# Designing a minibinder for a cobalamin B12-binding domain-containing protein

The target is a cobalamin B12-binding domain-containing protein.

Target sequence: MGKSKPSDVAIEGIPPVSEQEETKRIPERVLIGKVGLDGHDRGAKYVAHILRDAGYEVIYTGIRRTPKQIVETAIQEDVAVIGLSLLSGAHKRLLKQVMDLLKDRGAIDIVVVAGGSIPSSDIPVLKAMGIAEVFTPGVSSQSILEALASLLKARRQAA

Starting binder sequence: PPPRRPFKEGLGIRIIFEYKGKEYAIDTPYSDPEKQAAYVRKNYGPAHSEEIDDEFYAELRAQ

In silico complex, binder last:
């Protein structure tokens, strides 16, 4: 039944030569979630793609997830970052619910970032809630990766 | 707390969604919906679970 496989030439990575370096290879985990009615949201799926290619483990939650479900999944999967793609006018309410739930669960070490159709004028209130970064629709993959790397470095230093 | 479920080497995306009242957590190397569906069909198709039918793949693609 599984004897014949599609031809799959493994991409050879740079081989590690030390067990000390193996402990540094435990990838950090990022939850990417989307809310509202978005089918093929370029932002969420694209971000999942660039994070996977950069070596992160990506937890991709599907559509129709509530803030409670997102937070429960984030804790159960032990993620370092929750990234939410928001395509509706409910972004402030939804993000506040997520932040409040994280506080209630004693999980405020989880970093929350947001992207999608968020008006620039709302960024200050979102950051006051504890949202660590807000990405605009035109943000480059490089900028996303640099911001996440910086946020994760700060998270490790605070631990 | 129980240890988090590890990813199999080379599978860097876990898709979590609901289908017919049941939650699925499926590991895949792909973010592209069509590649995800093909991967899941090959590795989690009817030979692995009676609950995985054609409608399941349509729902997966819609995530």
């Amino acid at each position: 039944m599984g004897k014949s496989k599609p031809s799959d030439v493994a991409i050879e990575g740079i081989p590690p030569v030390s067990e000390q370096e193996e402990t540094k290879r435990i990838p950090e985990r990022v939850l990417i979630g989307k809310v509202g009615l978005d089918g093929h949201d370029r932002g969420a799926k694209y971000v999942a793609h660039i994070l996977r290619d950069a070596g992160y483990e990506v937890i991709y939650t599907g559509i129709r997830r509530t803030p409670k479900q997102i937070v429960e999944t984030a804790i159960q999967e032990d993620v370092a970052v929750i990234g939410l793609s928001l395509l509706s006018g409910a972004h402030k309410r939804l993000l506040k619910q997520v932040m409040d739930l994280l506080k209630d669960r004693g999980a405020i070490d989880i970093v929350v970032v947001a992207g999608g159709s968020i008006p620039s004028s709302d960024i200050p209130v979102l950051k006051a809630m504890g949202i660590a970064e807000v990405f605009t629709p035109g943000v480059s993959s490089q900028s996303i990766l640099e911001a996440l790397a910086s946020l994760l470095k700060a998270r490790r230093q605070a631990a | 707390p129980p240890p988090r479920r590890p990813f199999k080497e080379g599978l860097g995306i876990r898709i979590i969604f609901e289908y017919k009242g049941k939650e699925y957590a499926i590991d895949t190397p792909y973010s592209d919906p069509e590649k995800q569906a093909a991967y899941v069909r090959k590795n989690y198709g009817p030979a692995h679970s009676e609950e995985i039918d054609d409608e399941f793949y349509a729902e997966l693609r819609a995530q």

All structures and outcomes here are computed rather than measured, with each effect drawn from a comparison of predicted interfaces.

## The binder's first strand and its loops

Round 1 makes the edit I15F in the binder's first strand. The variant is predicted to perform worse against the target than the starting design, which remains the baseline. I15 only grazes the target's Y60, whereas F15 packs against it, and the binder's S31 gains a hydrogen bond to the target's H49. The added contacts do not explain the loss. One possibility is that the strand prefers isoleucine, whose branching near the backbone suits an extended chain.

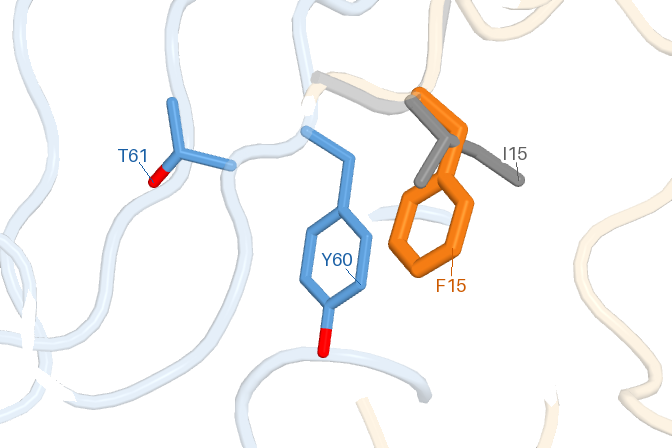
I15F beside the target's Y60 and T61, with the old side chain in gray, the new one in orange and target residues in blue. The close-ups each come from a single predicted structure, whose polar contacts are dashed; the text goes by what most predictions agree on, which may be fewer bonds.

Round 2 tries I52M in a binder loop. This variant is predicted to bind more tightly and becomes the baseline. Neither side chain holds a steady contact with the target, so the effect is probably indirect. Elsewhere, the binder's I15 settles against the target's Y60, and its R4 trades a salt bridge with the target's E57 for one with D78. The binder's S31 leaves the target's H49 and hydrogen-bonds to the backbone of K45.

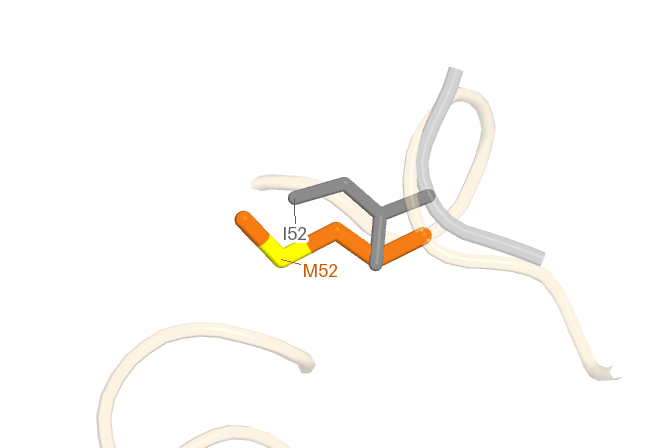
I52M, with no target residue near enough to be drawn.

Round 3 combines F7N, in the N-terminal loop, with F17L, in the first strand. Predicted binding worsens greatly, and both edits are dropped. The ring of F7 lies against the target's R29, E57 and I59. The smaller, polar N7 hydrogen-bonds to R29 and still touches E57, but leaves the hydrophobic I59. Binder position 17 only brushes the target's R65 with either residue, although nearby I16 loses its backbone hydrogen bond to the target's G62. Lost aromatic packing is a plausible cause, but the two edits cannot be separated.

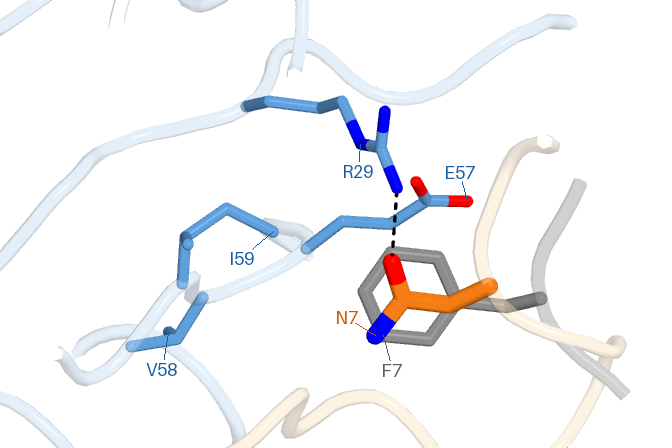
F7N near the target's R29, E57, V58 and I59, with the old binder laid onto the new pose.

## The binder's first helix and the loop beyond it

Round 4 introduces S49P, which reinforces the modelled interaction and joins I52M in the baseline. This loop position has no steady contact with the target before or after, and the only change at the interface is that the binder's R4 loses its salt bridge to the target's D78. Proline restricts backbone motion, so it may help the loop hold a useful shape.

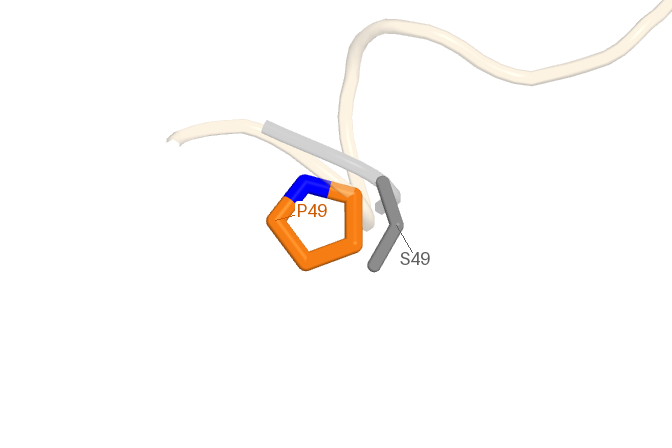
S49P, with no target residue within drawing distance.

When round 5 puts A47E into the binder's first helix, predicted binding is essentially unchanged, and the baseline keeps A47. Neither alanine nor glutamate engages the target steadily, so the new negative charge appears to have no partner there to attract or repel.

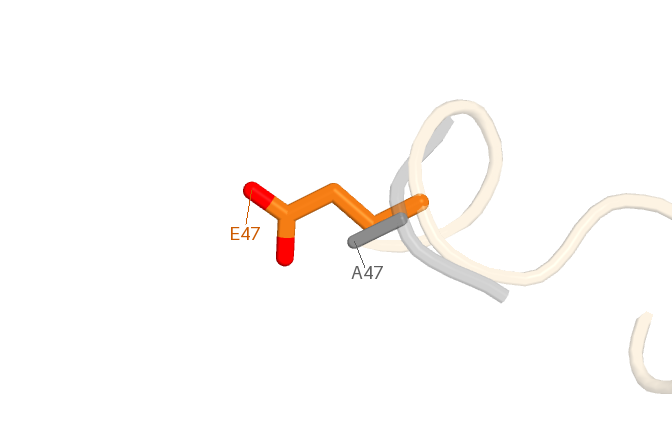
A47E, shown without target residues because none lies close enough.

## The N-terminal loop and the strand pairing

Round 6 pairs P3K with R5A. The variant is predicted to perform better against the target, and both edits enter the baseline. P3 has no steady contact, while K3 lightly touches the target's I75, Q76 and D78. Binder position 5 hydrogen-bonds to the target's R29 through its backbone, so alanine preserves that bond. A lysine near the acidic D78 could help, as could removing a positive charge near R29, but neither edit is tested alone.

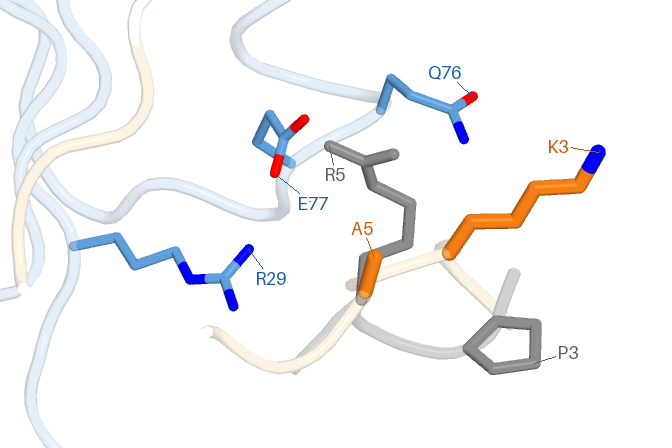
P3K and R5A, with the target's R29, Q76 and E77.

Round 7 makes R14I and E18N in the first strand. The variant is predicted to bind far more loosely, with no reliable placement on the target, and is discarded. In the baseline, the backbone of R14 pairs with the target's V58 and Y60, joining the two proteins strand to strand. Its side chain lies on the target's I59 and forms a salt bridge with E77, despite the like charge of R29 nearby. The binder's E18 only skims the target's R65. Isoleucine cannot form the salt bridge, which makes R14I the likelier cause, though E18N may contribute.

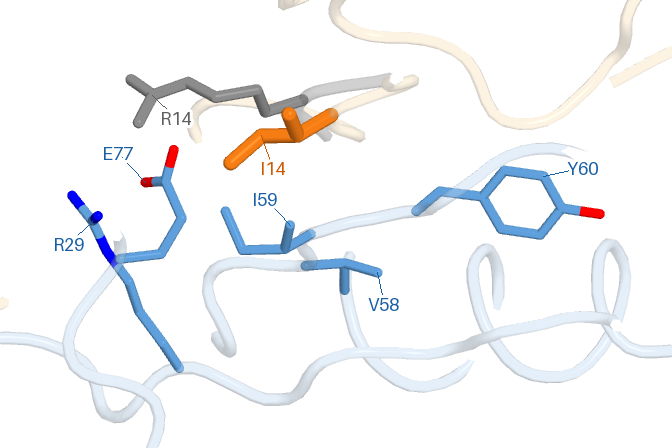
R14I among the target's R29, V58, I59, Y60 and E77, with the variant laid onto the earlier design's pose.

Round 8 tests I13V, in the same strand. Predicted binding worsens sharply, so I13 stays. Valine is just one carbon smaller and still packs against the target's R52. However, the binder's L11 loses its backbone hydrogen bond to R52, and its S31 moves from the target's K45 toward A48 and H49. This suggests that the full length of isoleucine helps seat the binder against the target's helix.

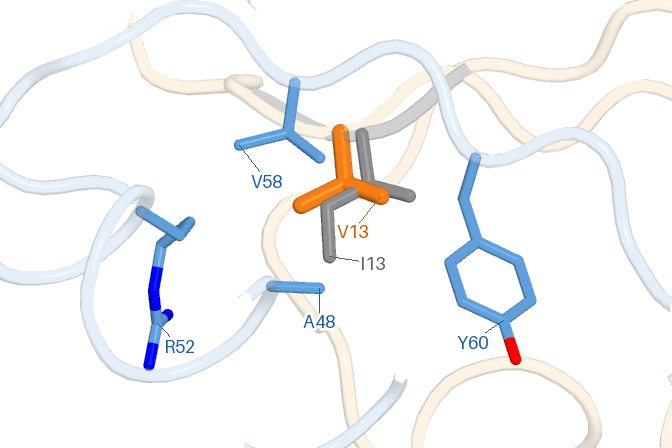
I13V beside the target's A48, R52, V58 and Y60.

Round 9 brings K3Y and R4K into the N-terminal loop. Together they undermine the modelled interaction, and neither is kept. Y3 packs on the target's Q76 and hydrogen-bonds to it, a closer engagement than K3 makes. In this baseline, R4 hydrogen-bonds to the backbone of the target's P27 and again forms a salt bridge with E57. K4 loses those links, while still packing on the target's R29, E77 and D78. The losses at position 4 may outweigh the gains at position 3, although this round alone cannot establish that.

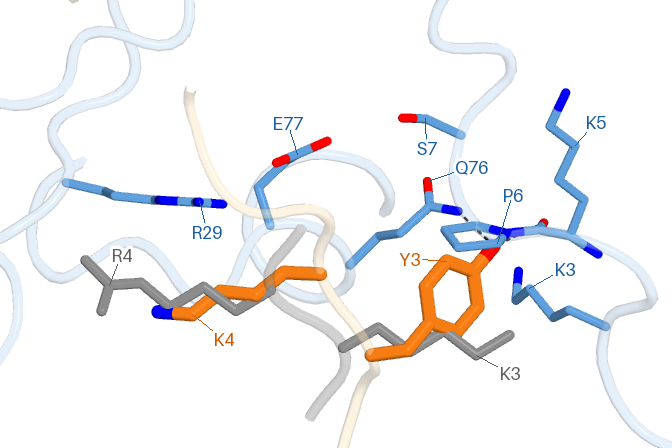
K3Y and R4K near target residues including R29, Q76 and E77, with the old binder laid onto the new pose.

When round 10 introduces I15M, predicted binding is greatly weakened, and the baseline stands. Methionine packs on the target's Y60 just as isoleucine does, but the binder's L11 loses its backbone bond to the target's R52, and its S31 packs on the target's H49 instead of K45. Like phenylalanine in round 1, methionine is hydrophobic but lacks a branch next to the backbone. Both results suggest that this position needs a particular shape as well as contact with Y60.

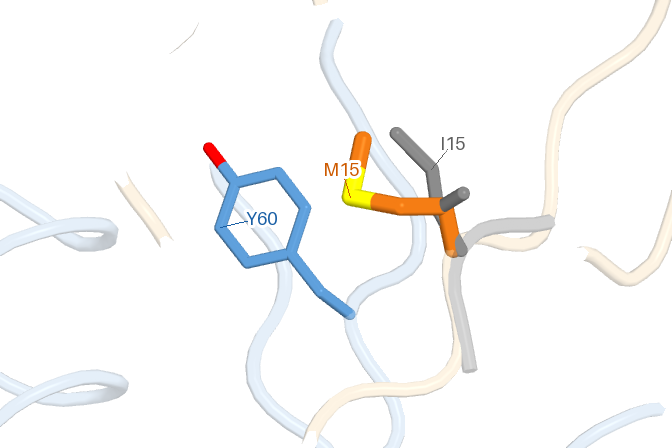
I15M next to the target's Y60.

Round 11 combines R4I and F7W. The variant is predicted to perform far worse against the target and is set aside. The short, uncharged I4 makes no steady contact, giving up arginine's hydrogen bond, salt bridge and packing. W7 rests on the target's E57 but no longer on R29 or I59. Much of the N-terminal loop's hold is therefore gone, and either edit could be responsible for the drop.

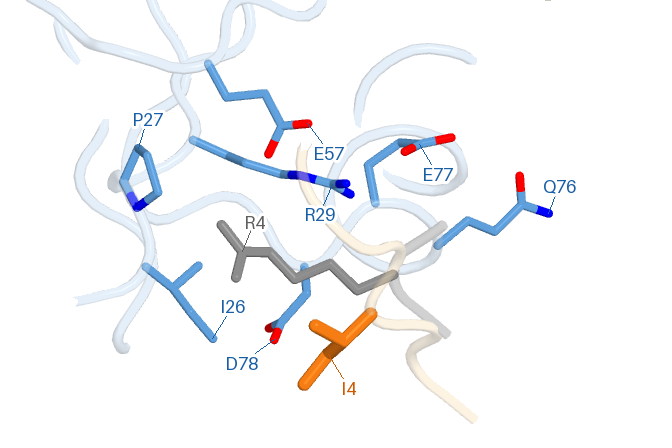
R4I with the target's I26, P27, R29, E57, Q76, E77 and D78.

Round 12 tries I13E. This variant is predicted to bind much more loosely and is not carried forward. I13 packs on the target's R52, so a glutamate might seem well placed for a salt bridge, yet the variant finds no dependable binding position. The site also borders the target's A48, V58 and Y60, and enclosing a charge among those largely nonpolar groups probably costs more than R52 can repay.

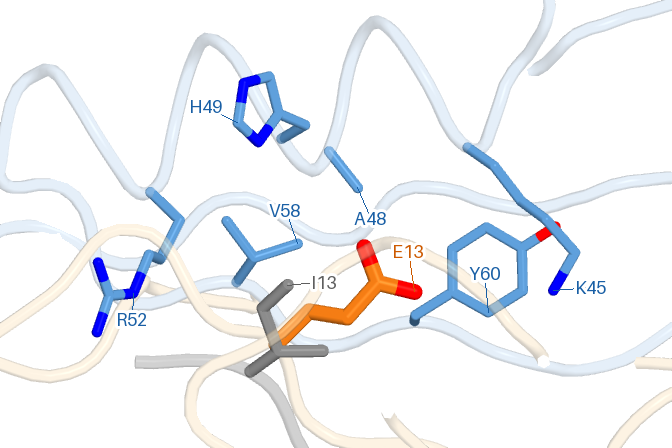
I13E among the target's K45, A48, H49, R52, V58 and Y60, with the variant laid onto the earlier design's pose.

## The binder's two ends and the contacts along the target's helix

Round 13 joins F7W with A62I, in the binder's second helix. Predicted binding worsens, and the baseline is retained. Here W7 keeps the packing that F7 makes on the target's R29, E57 and I59, and I62 presses on the target's I63, which A62 hardly reaches. The binder also shifts, bringing its I13 against the target's A48 and V58. The larger side chains may force a less favorable fit, but the contacts do not single out either edit.

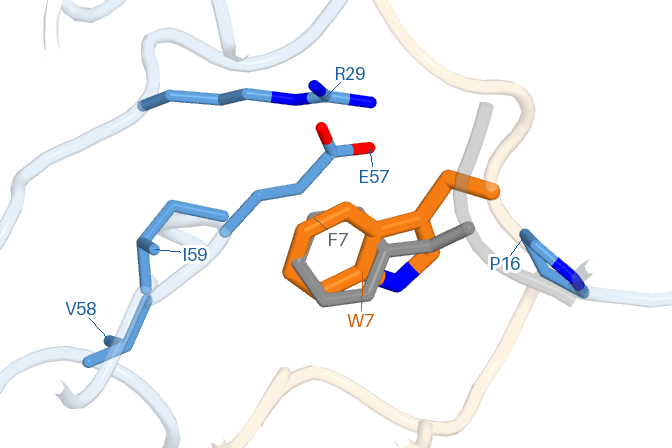
F7W near the target's P16, R29, E57, V58 and I59, with the old binder laid onto the new pose.

Round 14 makes R4K alone, and this edit undermines the modelled interaction, so R4 stays. Lysine keeps the positive charge and the packing on the target's R29, E77 and D78. As in round 9, it loses the hydrogen bond to the target's P27 backbone and the salt bridge with E57. Arginine's longer reach and broad guanidinium group, which can donate hydrogen bonds in several directions, appear to matter beyond charge.

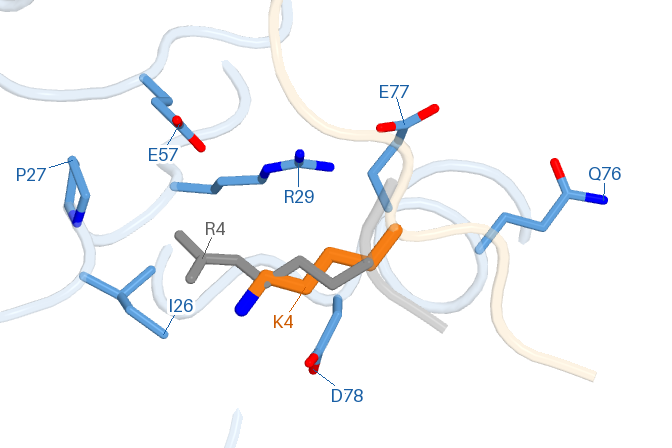
R4K with the target's I26, P27, R29, E57, Q76, E77 and D78.

When round 15 introduces I13L, predicted binding is much weaker, and the edit is dropped. Leucine has the same atoms as isoleucine but branches farther from the backbone. It only grazes the target's A48, R52, V58 and Y60, losing the firm packing on R52, and the binder's S31 lets go of the target's K45. Taken with valine and glutamate, this points to a site that selects for length, branching and hydrophobicity together.

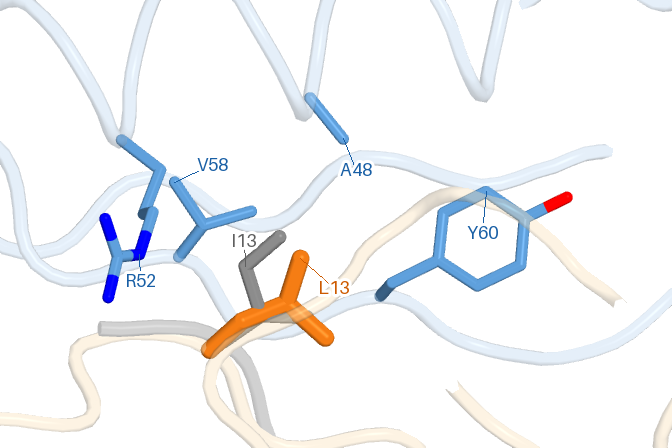
I13L beside the target's A48, R52, V58 and Y60.

Round 16 tests S31A, in the loop before the binder's first helix. The variant is predicted to perform on par with the baseline, which keeps S31. Without a hydroxyl, alanine cannot make serine's hydrogen bond to the backbone of the target's K45, but it still packs on K45 and adds contact with H49. That bond seems dispensable, or else the extra packing compensates for it.

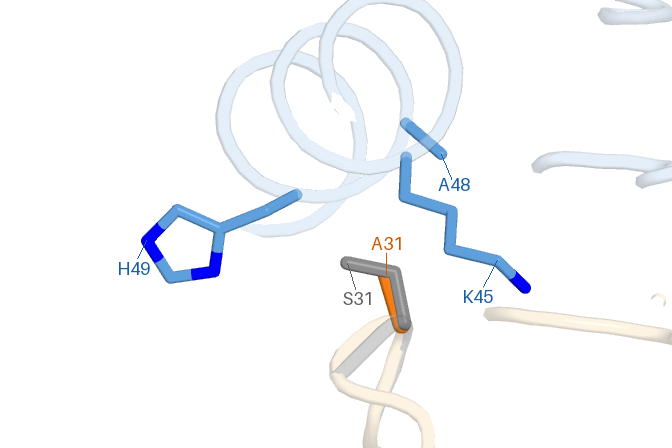
S31A near the target's K45, A48 and H49, with the old binder laid onto the new pose.

## The resulting design

The best design is the baseline established in round 6, carrying P3K, R5A, S49P and I52M. It is predicted to bind far better than the starting design, and its interface is modelled with confidence.

Final binder sequence: PPKRAPFKEGLGIRIIFEYKGKEYAIDTPYSDPEKQAAYVRKNYGPAHPEEMDDEFYAELRAQ

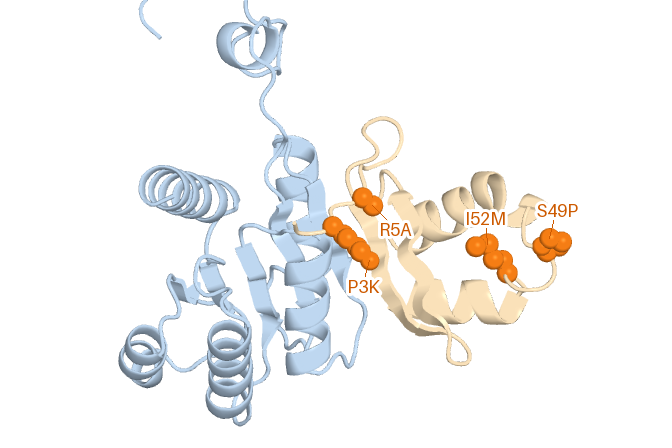
The whole final complex, with the target in pale blue, the binder in pale orange and the side chains that differ from the start as orange spheres.

## What this target wants from a binder

The predictions favor a binder strand that pairs with the target's backbone at V58, Y60 and G62, through binder residues G12, R14 and I16. On that strand they favor isoleucine at position 13, against the target's R52, and at position 15, against Y60. Even similar hydrophobic side chains fare worse at both, and glutamate at 13 is strongly disfavored. Arginine at 14, bridging to the target's E77, also looks worth preserving, although it is only replaced alongside another edit.

In the N-terminal loop, the predictions favor arginine at 4, which reaches the target's P27 and E57 where lysine does not. Phenylalanine at 7, covering the target's R29, E57 and I59, is the safest choice, on evidence from paired edits only. Binder position 31 accepts either serine or alanine against the target's K45. The binder's E23 salt bridge to the target's R65, its P33 packing on K45 and its Q63 contacts with G62 and I63 extend the interface but remain untested.

The predicted gains come from around this core: K3 and A5 together at its edge, and P49 and M52 away from the target. The predictions thus favor keeping the central side chains intact, refining their surroundings, and avoiding the assumption that a larger residue or an added contact means tighter binding.